# A nanobody against a Paenibacillus helix-turn-helix protein

The target is the helix-turn-helix conjugative transposon-like domain-containing protein from Paenibacillus.

Target sequence: MEAEGTRNPEGISHQFVETVKKAQNGDKASMEDILSLFSVDIEYLSKFIMLPREEAIQTLKIELMNIVYQDL

Starting nanobody, numbered sequentially along the chain, as is the target: EVQLVESGGRLVRTGGSLRLSCAASGFTIGNYLGGWFRQAPGKEREVVAAIGRYLGLTWHADFVKGRFTISRDNAKNTVYLQMNSLKPEDTAVYYCAAVEILGPTRERYYWGQGTQVTVSS

Modelled complex:
Amino acid sequence: MEAEGTRNPEGISHQFVETVKKAQNGDKASMEDILSLFSVDIEYLSKFIMLPREEAIQTLKIELMNIVYQDL
Amino acid sequence: EVQLVESGGRLVRTGGSLRLSCAASGFTIGNYLGGWFRQAPGKEREVVAAIGRYLGLTWHADFVKGRFTISRDNAKNTVYLQMNSLKPEDTAVYYCAAVEILGPTRERYYWGQGTQVTVSS
Repeated sequence: MEAEGTRNPEGISHQFVETVKKAQNGDKASMEDILSLFSVDIEYLSKFIMLPREEAIQTLKIELMNIVYQDL
Repeated sequence: EVQLVESGGRLVRTGGSLRLSCAASGFTIGNYLGGWFRQAPGKEREVVAAIGRYLGLTWHADFVKGRFTISRDNAKNTVYLQMNSLKPEDTAVYYCAAVEILGPTRERYYWGQGTQVTVSS
């Protein structure tokens, strides 16, 4: 049995594309999956934003959602 | 085998524009967080702009906001820094970096050798 750990969790093209399509169509669970997938990116970038941590994280989440909806 | 090569740094006048390039080889740049950093003489290296994996979530430091833009061309495996409205205080060696996140508190940086930008009065 091939373990899920052998797949790239950020870069699986088919699964990622389907998740993005579902999120674009308003599926909340799919949008949460995308936010979780990029939580590492969001946490790293939040360190550079001159805002309280929670506000910086929320700002980045909103920007990511905008990218998902319009700029892919 | 992993390499980042910056190019495009040169002398420009105040108000000028410049585009820096960071070509990656030995890995796919879009799988890593990317960034531009700079270091002026006698100062600590500071982050200028960053770009996230795959979707390209971007961030720019306040001191360059509205003037500099980070971008990535995945087909060319290259990250760019478009620099407009340059000021003498932008004079520095500019470094490209790729960041591999290894765990919650652990990152690995891959650095280029740097490219000199000099902005004259």

All structures and binding effects here are computed by a model, not measured.

## CDR1 and CDR3 beside target Y44

The first candidate replaces L with P at binder position 33, in CDR1, where the leucine rests against target D41 and Y44. Carrying this replacement, the binder is predicted to attach more firmly, and it becomes the baseline, the design on which the next candidate is built. P33 keeps the contact with Y44 and gives up the one with D41. Proline may steady the loop, or its compact ring may sit more easily beside the charged aspartate.

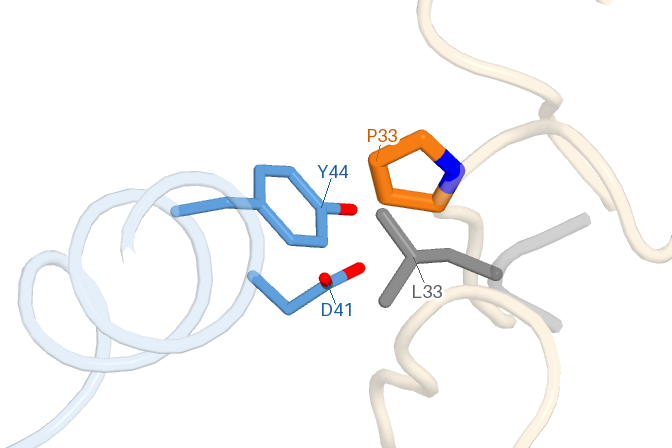
L to P at position 33 beside target D41 and Y44, with the old side chain gray, the new one orange and target residues blue. Dashes in these pictures mark polar contacts in a single prediction; some don't hold up in repeat predictions, and the text doesn't count them.

Next comes Y to R at position 109, in CDR3, where the tyrosine only grazes target Y44 and F48. Modelling suggests much poorer binding, so Y109 stays. The arginine just reaches target K47 and F48, and the binder shifts on the target. Binder F37 gains contact with F48, but three CDR2 contacts go: Y54 with target F38, L55 with target L72, and L57 with target I67. A positive charge near K47 may be what disturbs the fit.

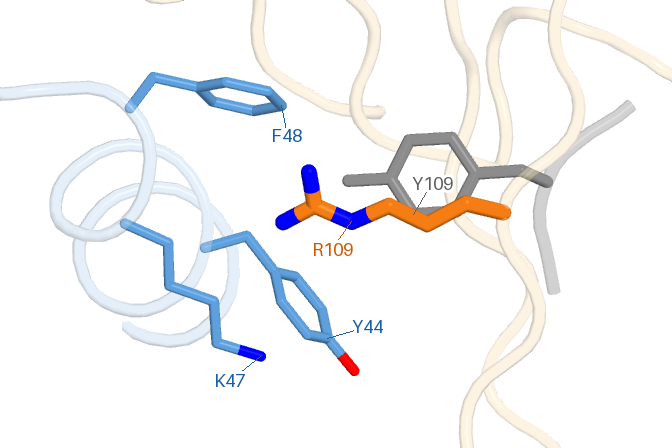
Y to R at position 109, with target Y44, K47 and F48.

## The aromatic pair, target Y44 and F48

This candidate combines W to I at position 59, in CDR2, with V to I at position 99, in CDR3. The tryptophan lies against target F48 and I49, and the valine against target Y44. Relative to the baseline, predicted affinity is raised, and both replacements are carried forward.

I59 keeps both partners and adds target L45, I99 still meets Y44, and binder F37 in the framework now reaches F48. Branched aliphatic side chains may fit this nonpolar helix face more snugly, but neither replacement is tested alone, so neither can take the credit.

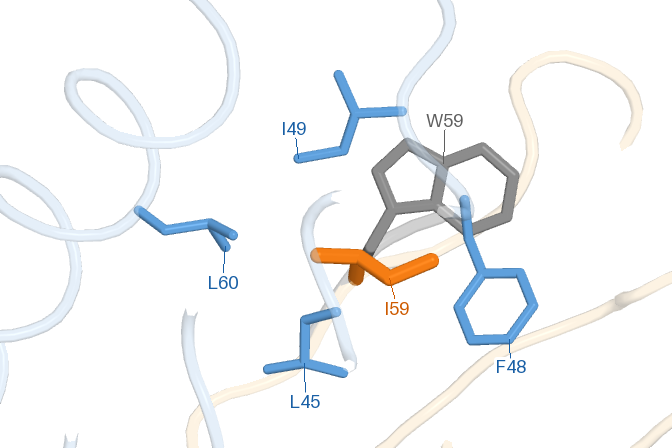
W to I at position 59, with target L45, F48, I49 and L60.

## CDR1 and the patch at target F16 and F38

I to V at position 29 shortens a CDR1 residue that has no lasting contact with the target. Under this replacement, computed binding is essentially unaffected, and the baseline keeps I29. The valine makes no lasting contact either, which probably explains why one carbon fewer matters so little.

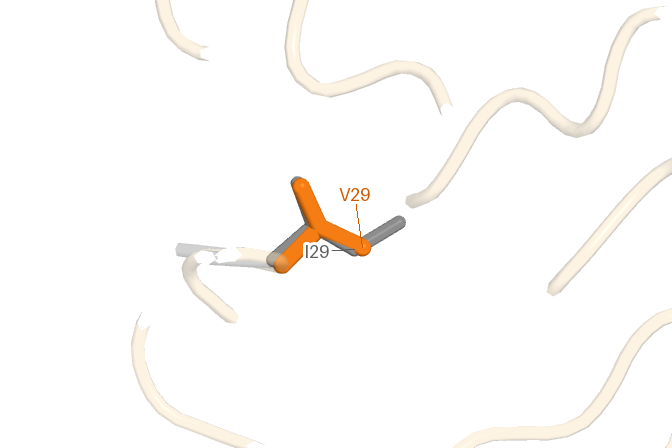
I to V at position 29, with no target residue near enough to draw.

Y to L at position 54 changes a CDR2 residue that leans on target F16 and F38. With leucine here, the binder is expected to hold less firmly, and Y54 is retained. L54 touches F38 but loses F16. The broad tyrosine ring seems to span the two phenylalanines in a way the smaller side chain cannot.

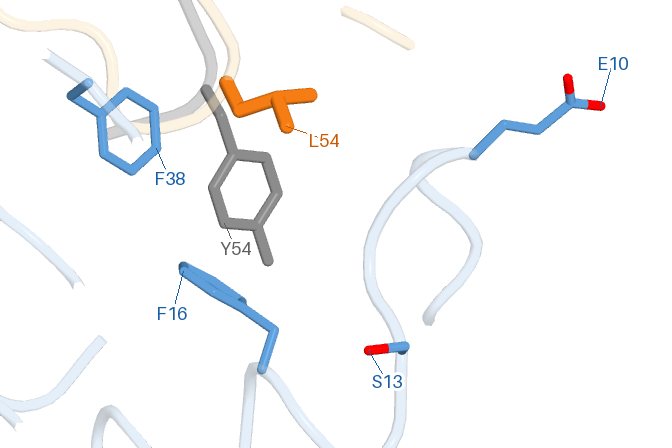
Y to L at position 54, with target E10, S13, F16 and F38.

N to H at position 31 alters a CDR1 residue with no consistent target partner in the baseline. The calculation suggests about the same binding, so N31 remains. Histidine finds no consistent partner either, and this peripheral site appears to accept either polar side chain.

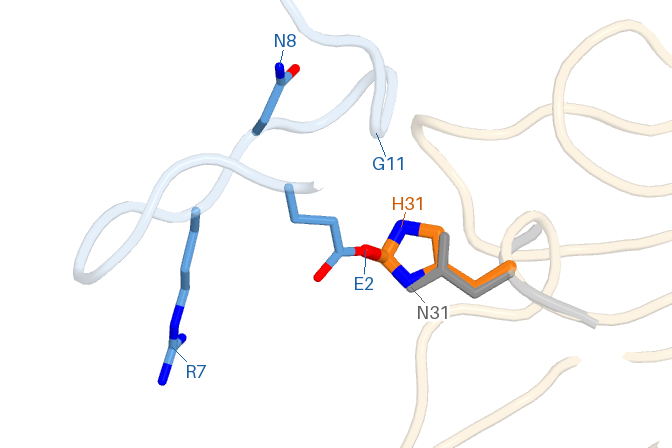
N to H at position 31, with target E2, R7, N8 and G11.

Consider G to A at position 34, in CDR1, where the glycine backbone forms a hydrogen bond with target Y44. Predicted affinity is neither clearly raised nor lowered, and G34 stays. The alanine loses that bond, and binder A50 loses target Y44 and F48. Meanwhile binder L55 gains target L64, and binder I101 and E107 both gain Y44. These gains and losses may roughly cancel.

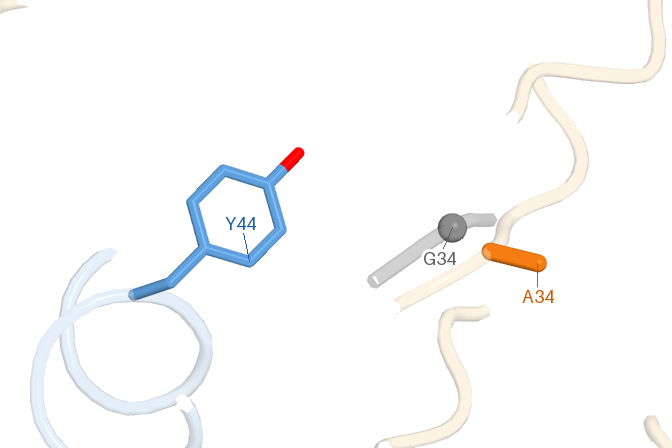
G to A at position 34, with target Y44.

L to F at position 55 enlarges a CDR2 residue that sits among target F16, F38 and L72. Under this replacement, modelled binding is worse, and the baseline keeps L55. The phenylalanine retains F16 and F38, loses L72 and adds target L64, I67 and V68. Touching more residues need not mean fitting better: a rigid, flat ring may suit this hollow less well than leucine does.

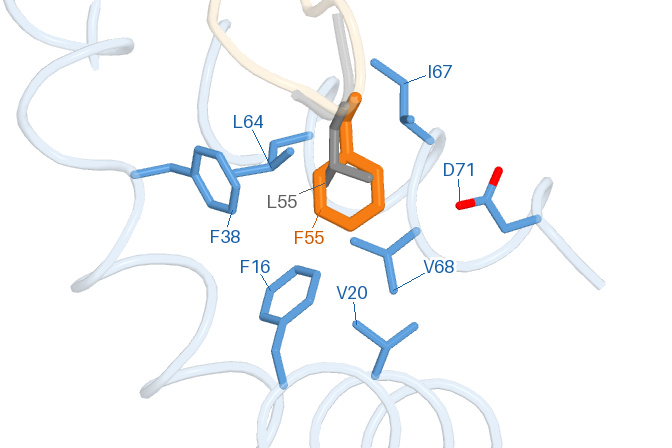
L to F at position 55, with target F16, F38, L64, I67 and V68 among the residues drawn.

The next candidate pairs N to D at position 31 with Y to L at position 54. The asparagine has no regular target contact, while the tyrosine meets target F16 and F38. Carrying both, the binder is predicted to attach less firmly, and neither is kept. D31 finds no regular partner, and L54 again loses F16. Because L54 alone also weakens predicted binding, it is the likelier cause, and the aspartate shows no sign of making up for it.

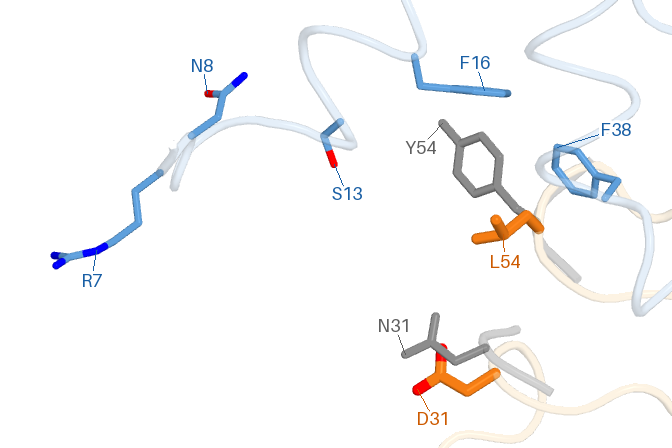
Y to L at position 54 and N to D at position 31, with target R7, N8, S13, F16 and F38.

## The nonpolar surface around target L45

L to I at position 57 changes a CDR2 residue nestled against target L45, L60, E63, L64 and I67. The model suggests much poorer binding, and L57 stays. Isoleucine holds on to L45, L64 and I67 but loses L60 and E63. The two side chains are equal in size and similarly hydrophobic, so shape is the probable cause. Isoleucine branches next to the backbone, whereas leucine carries its fork farther out, where it may better fill the space between the target's helices.

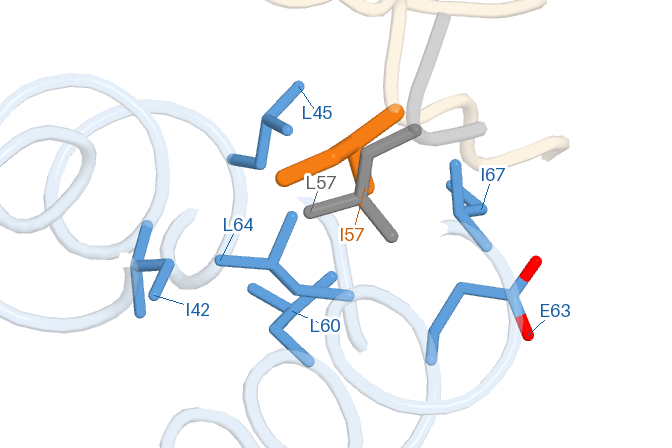
L to I at position 57, with target I42, L45, L60, E63, L64 and I67.

Consider A to L at position 50, in CDR2, where the alanine touches target Y44 and F48. Relative to the baseline, computed affinity is raised, and L50 joins P33, I59 and I99 in the new baseline.

The leucine lies against target L45 and F48, and its neighbours adjust. Binder R53 gains target F38, L55 gains target L64, and I101 gains target Y44. In exchange, binder P33 loses Y44, the hydrogen bond from the G34 backbone to Y44 goes, and binder F37 leaves F48. The larger nonpolar side chain plausibly fills room that alanine leaves empty, outweighing those losses.

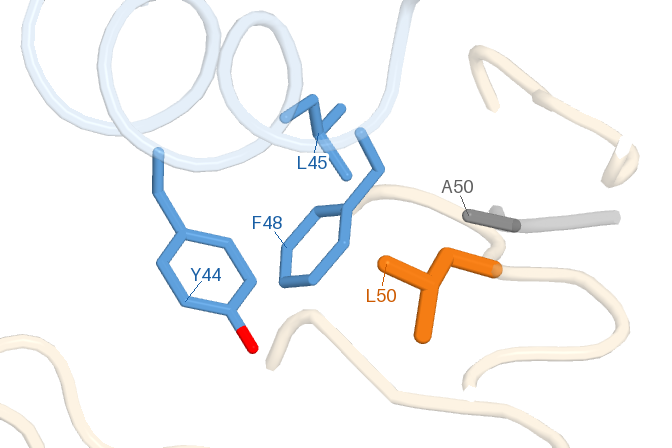
A to L at position 50, with target Y44, L45 and F48.

## CDR1 and the base of CDR3

P to L at position 33 restores the starting residue at a site where the proline now only brushes target D41. Under this replacement, predicted binding is about unchanged, and P33 is kept. The leucine contacts target Y44 and L45, binder I59 picks up L45, and binder R53 loses target F38. Proline's earlier advantage is no longer evident, which suggests that it depends on surroundings since altered at positions 50, 59 and 99.

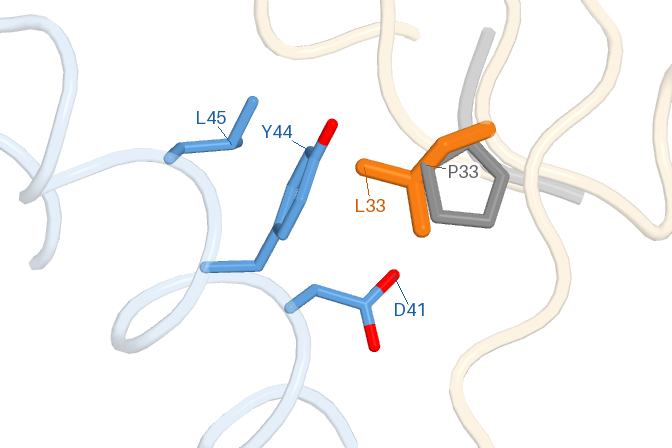
P to L at position 33, with target D41, Y44 and L45.

I to N at position 99 puts a polar amide where the CDR3 isoleucine rests on target Y44. The binder is expected to attach less firmly, so I99 remains. Asparagine still touches Y44, but binder I101 loses that ring and binder R53 loses target F38. Binder P33 and L50 gain Y44, and I59 gains target L45. An amide is costly to remove from water and probably makes a poorer cover for the tyrosine than a hydrocarbon does.

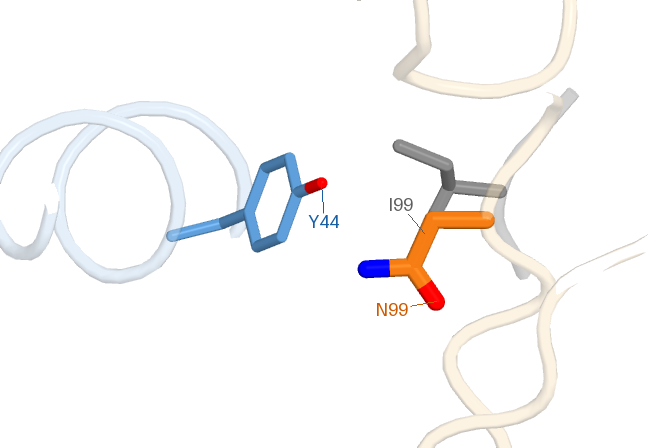
I to N at position 99, with target Y44.

I to V at position 29 returns on the present baseline, where the isoleucine still has no stable target contact. Modelling again suggests much the same binding, and I29 stays. The valine also remains out of contact, consistent with a position that contributes little directly to the interface.

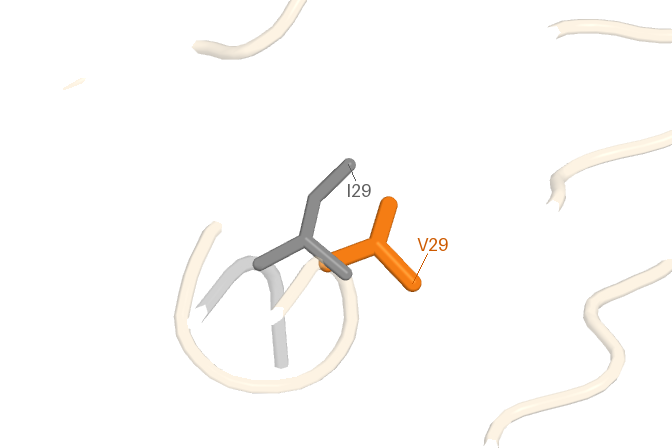
I to V at position 29, with no target residue within drawing range.

## The CDR2 and CDR3 loops against the target helices

Consider L to K at position 57, where the leucine now contacts target L45, L60, E63 and I67. Predicted affinity is sharply lowered, and the baseline keeps L57. The model cannot place this candidate reliably, so its contacts are unknown. Lysine could in principle pair with E63, but the site is mostly nonpolar, and burying a charge there is likely to be costly.

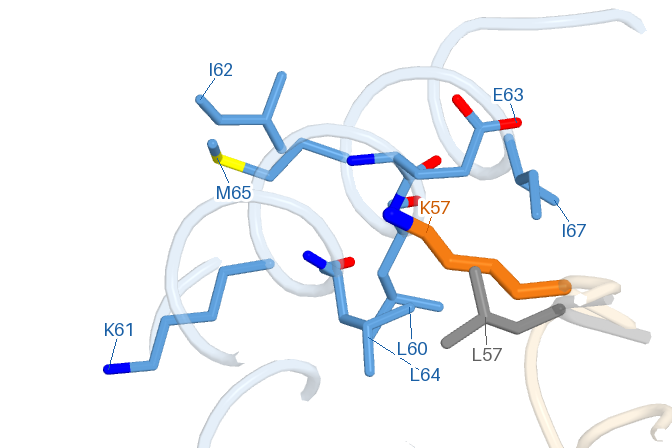
L to K at position 57, laid onto the baseline's pose, with target L60, E63, L64 and I67 among the residues drawn.

P to L at position 104 changes a CDR3 residue that makes only glancing contact with target K47. Under this replacement, computed binding is largely unaffected, and P104 is retained. The leucine settles against target E43. A nonpolar contact with a charged residue at the rim probably offers little.

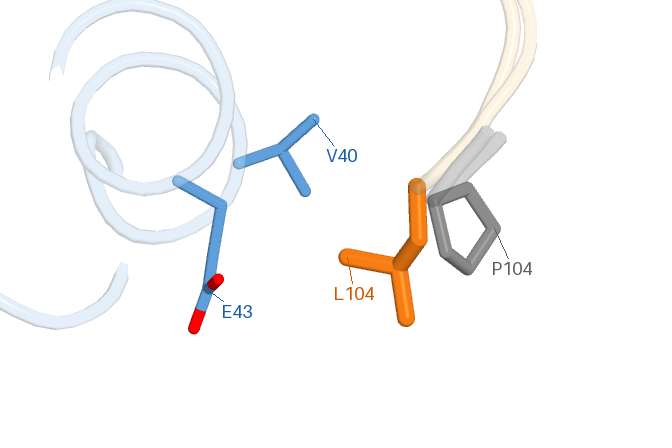
P to L at position 104, with target V40 and E43.

L to Y at position 55 replaces a leucine that now touches target F16, F38, L64 and L72. Carrying tyrosine, the binder is predicted to attach far less firmly, and L55 stays. Y55 keeps only F16 of those partners and meets target V20 and I67 instead. Binder I59 trades target F48 for L45 and L60, and binder Y109 loses its packing against target Y44. As with phenylalanine, the ring seems a poor match for the space, and the hydroxyl may add the cost of a polar group in nonpolar surroundings.

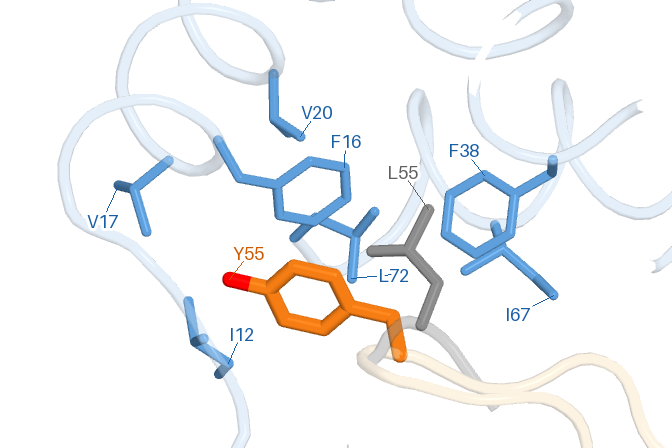
L to Y at position 55, with target F16, V20, F38, I67 and L72 among the residues drawn.

L to D at position 50 puts a short acidic side chain where the leucine lies on target L45 and F48. The calculation suggests poorer binding, so L50 is kept. The aspartate gives up both contacts and forms a hydrogen bond with target Y44. Binder R53 gains a backbone hydrogen bond to target D41 but loses F38. Binder P33 gains Y44, I59 gains L45, and Y109 no longer lies against Y44. The new polar bonds apparently do not repay the loss of hydrophobic cover and the partial burial of a charge.

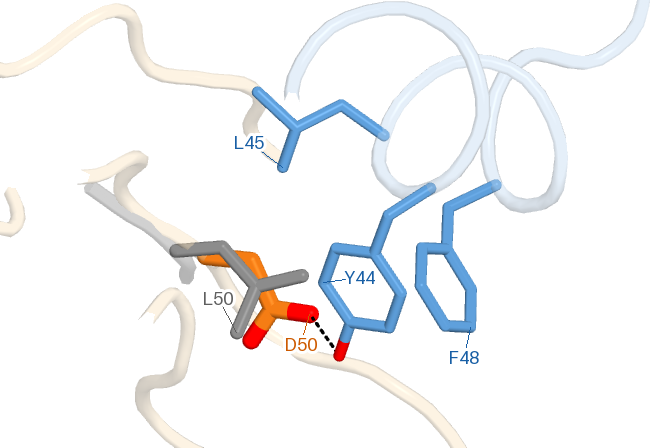
L to D at position 50, with target Y44, L45 and F48.

## The interface as a whole

The best design overall carries L to P at position 33, A to L at position 50, W to I at position 59 and V to I at position 99. It is predicted to bind far better than the starting nanobody, with moderate confidence in the modelled interface.

Final sequence: EVQLVESGGRLVRTGGSLRLSCAASGFTIGNYPGGWFRQAPGKEREVVALIGRYLGLTIHADFVKGRFTISRDNAKNTVYLQMNSLKPEDTAVYYCAAIEILGPTRERYYWGQGTQVTVSS

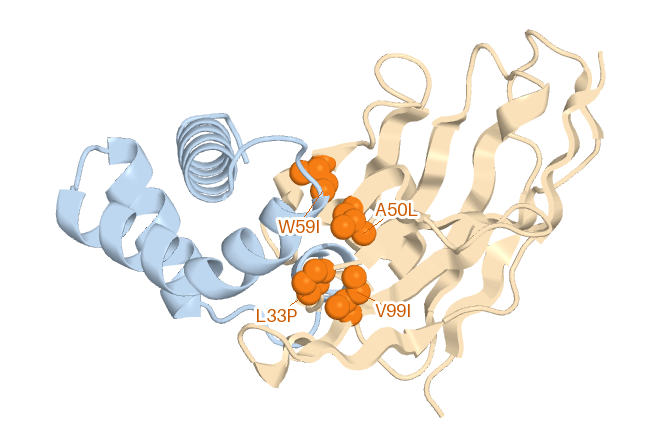
The final complex, with the target pale blue, the binder pale orange and the side chains that differ from the start as orange spheres.

The predictions favor a closely fitted hydrophobic CDR2. Binder position 57 prefers leucine against target L45, L60, E63 and I67, and position 55 prefers leucine against target F16, F38, L64 and L72. Position 54 does better with tyrosine than leucine, its ring meeting target I12, F16 and F38. Binder L50 and I59, with framework V47, cover the patch formed by target L45, F48 and I49. In CDR3, a nonpolar residue at position 99 is favored against target Y44, alongside binder I101, although the support for I59 and I99 over the starting residues comes only as a pair.

Polar contacts border this core in the model. Binder R53 forms a salt bridge with target D41, and binder E107 forms one with target K47. Hydrogen bonds join binder Y109 to target Y44, binder R53 to the backbone of target L37, and binder N31 to the backbone of target E10. R53 and E107 are never replaced, so their importance is untested.

The predictions disfavor aromatic rings at binder position 55, isoleucine or lysine at 57, aspartate at 50, asparagine at 99 and arginine at 109. The replacements tried at 29, 31, 34 and 104 make little difference on their own, and position 33 accepts proline or leucine in the final setting. Across the core, the predictions favor nonpolar side chains whose shape matches the target, rather than bulk or extra contacts alone.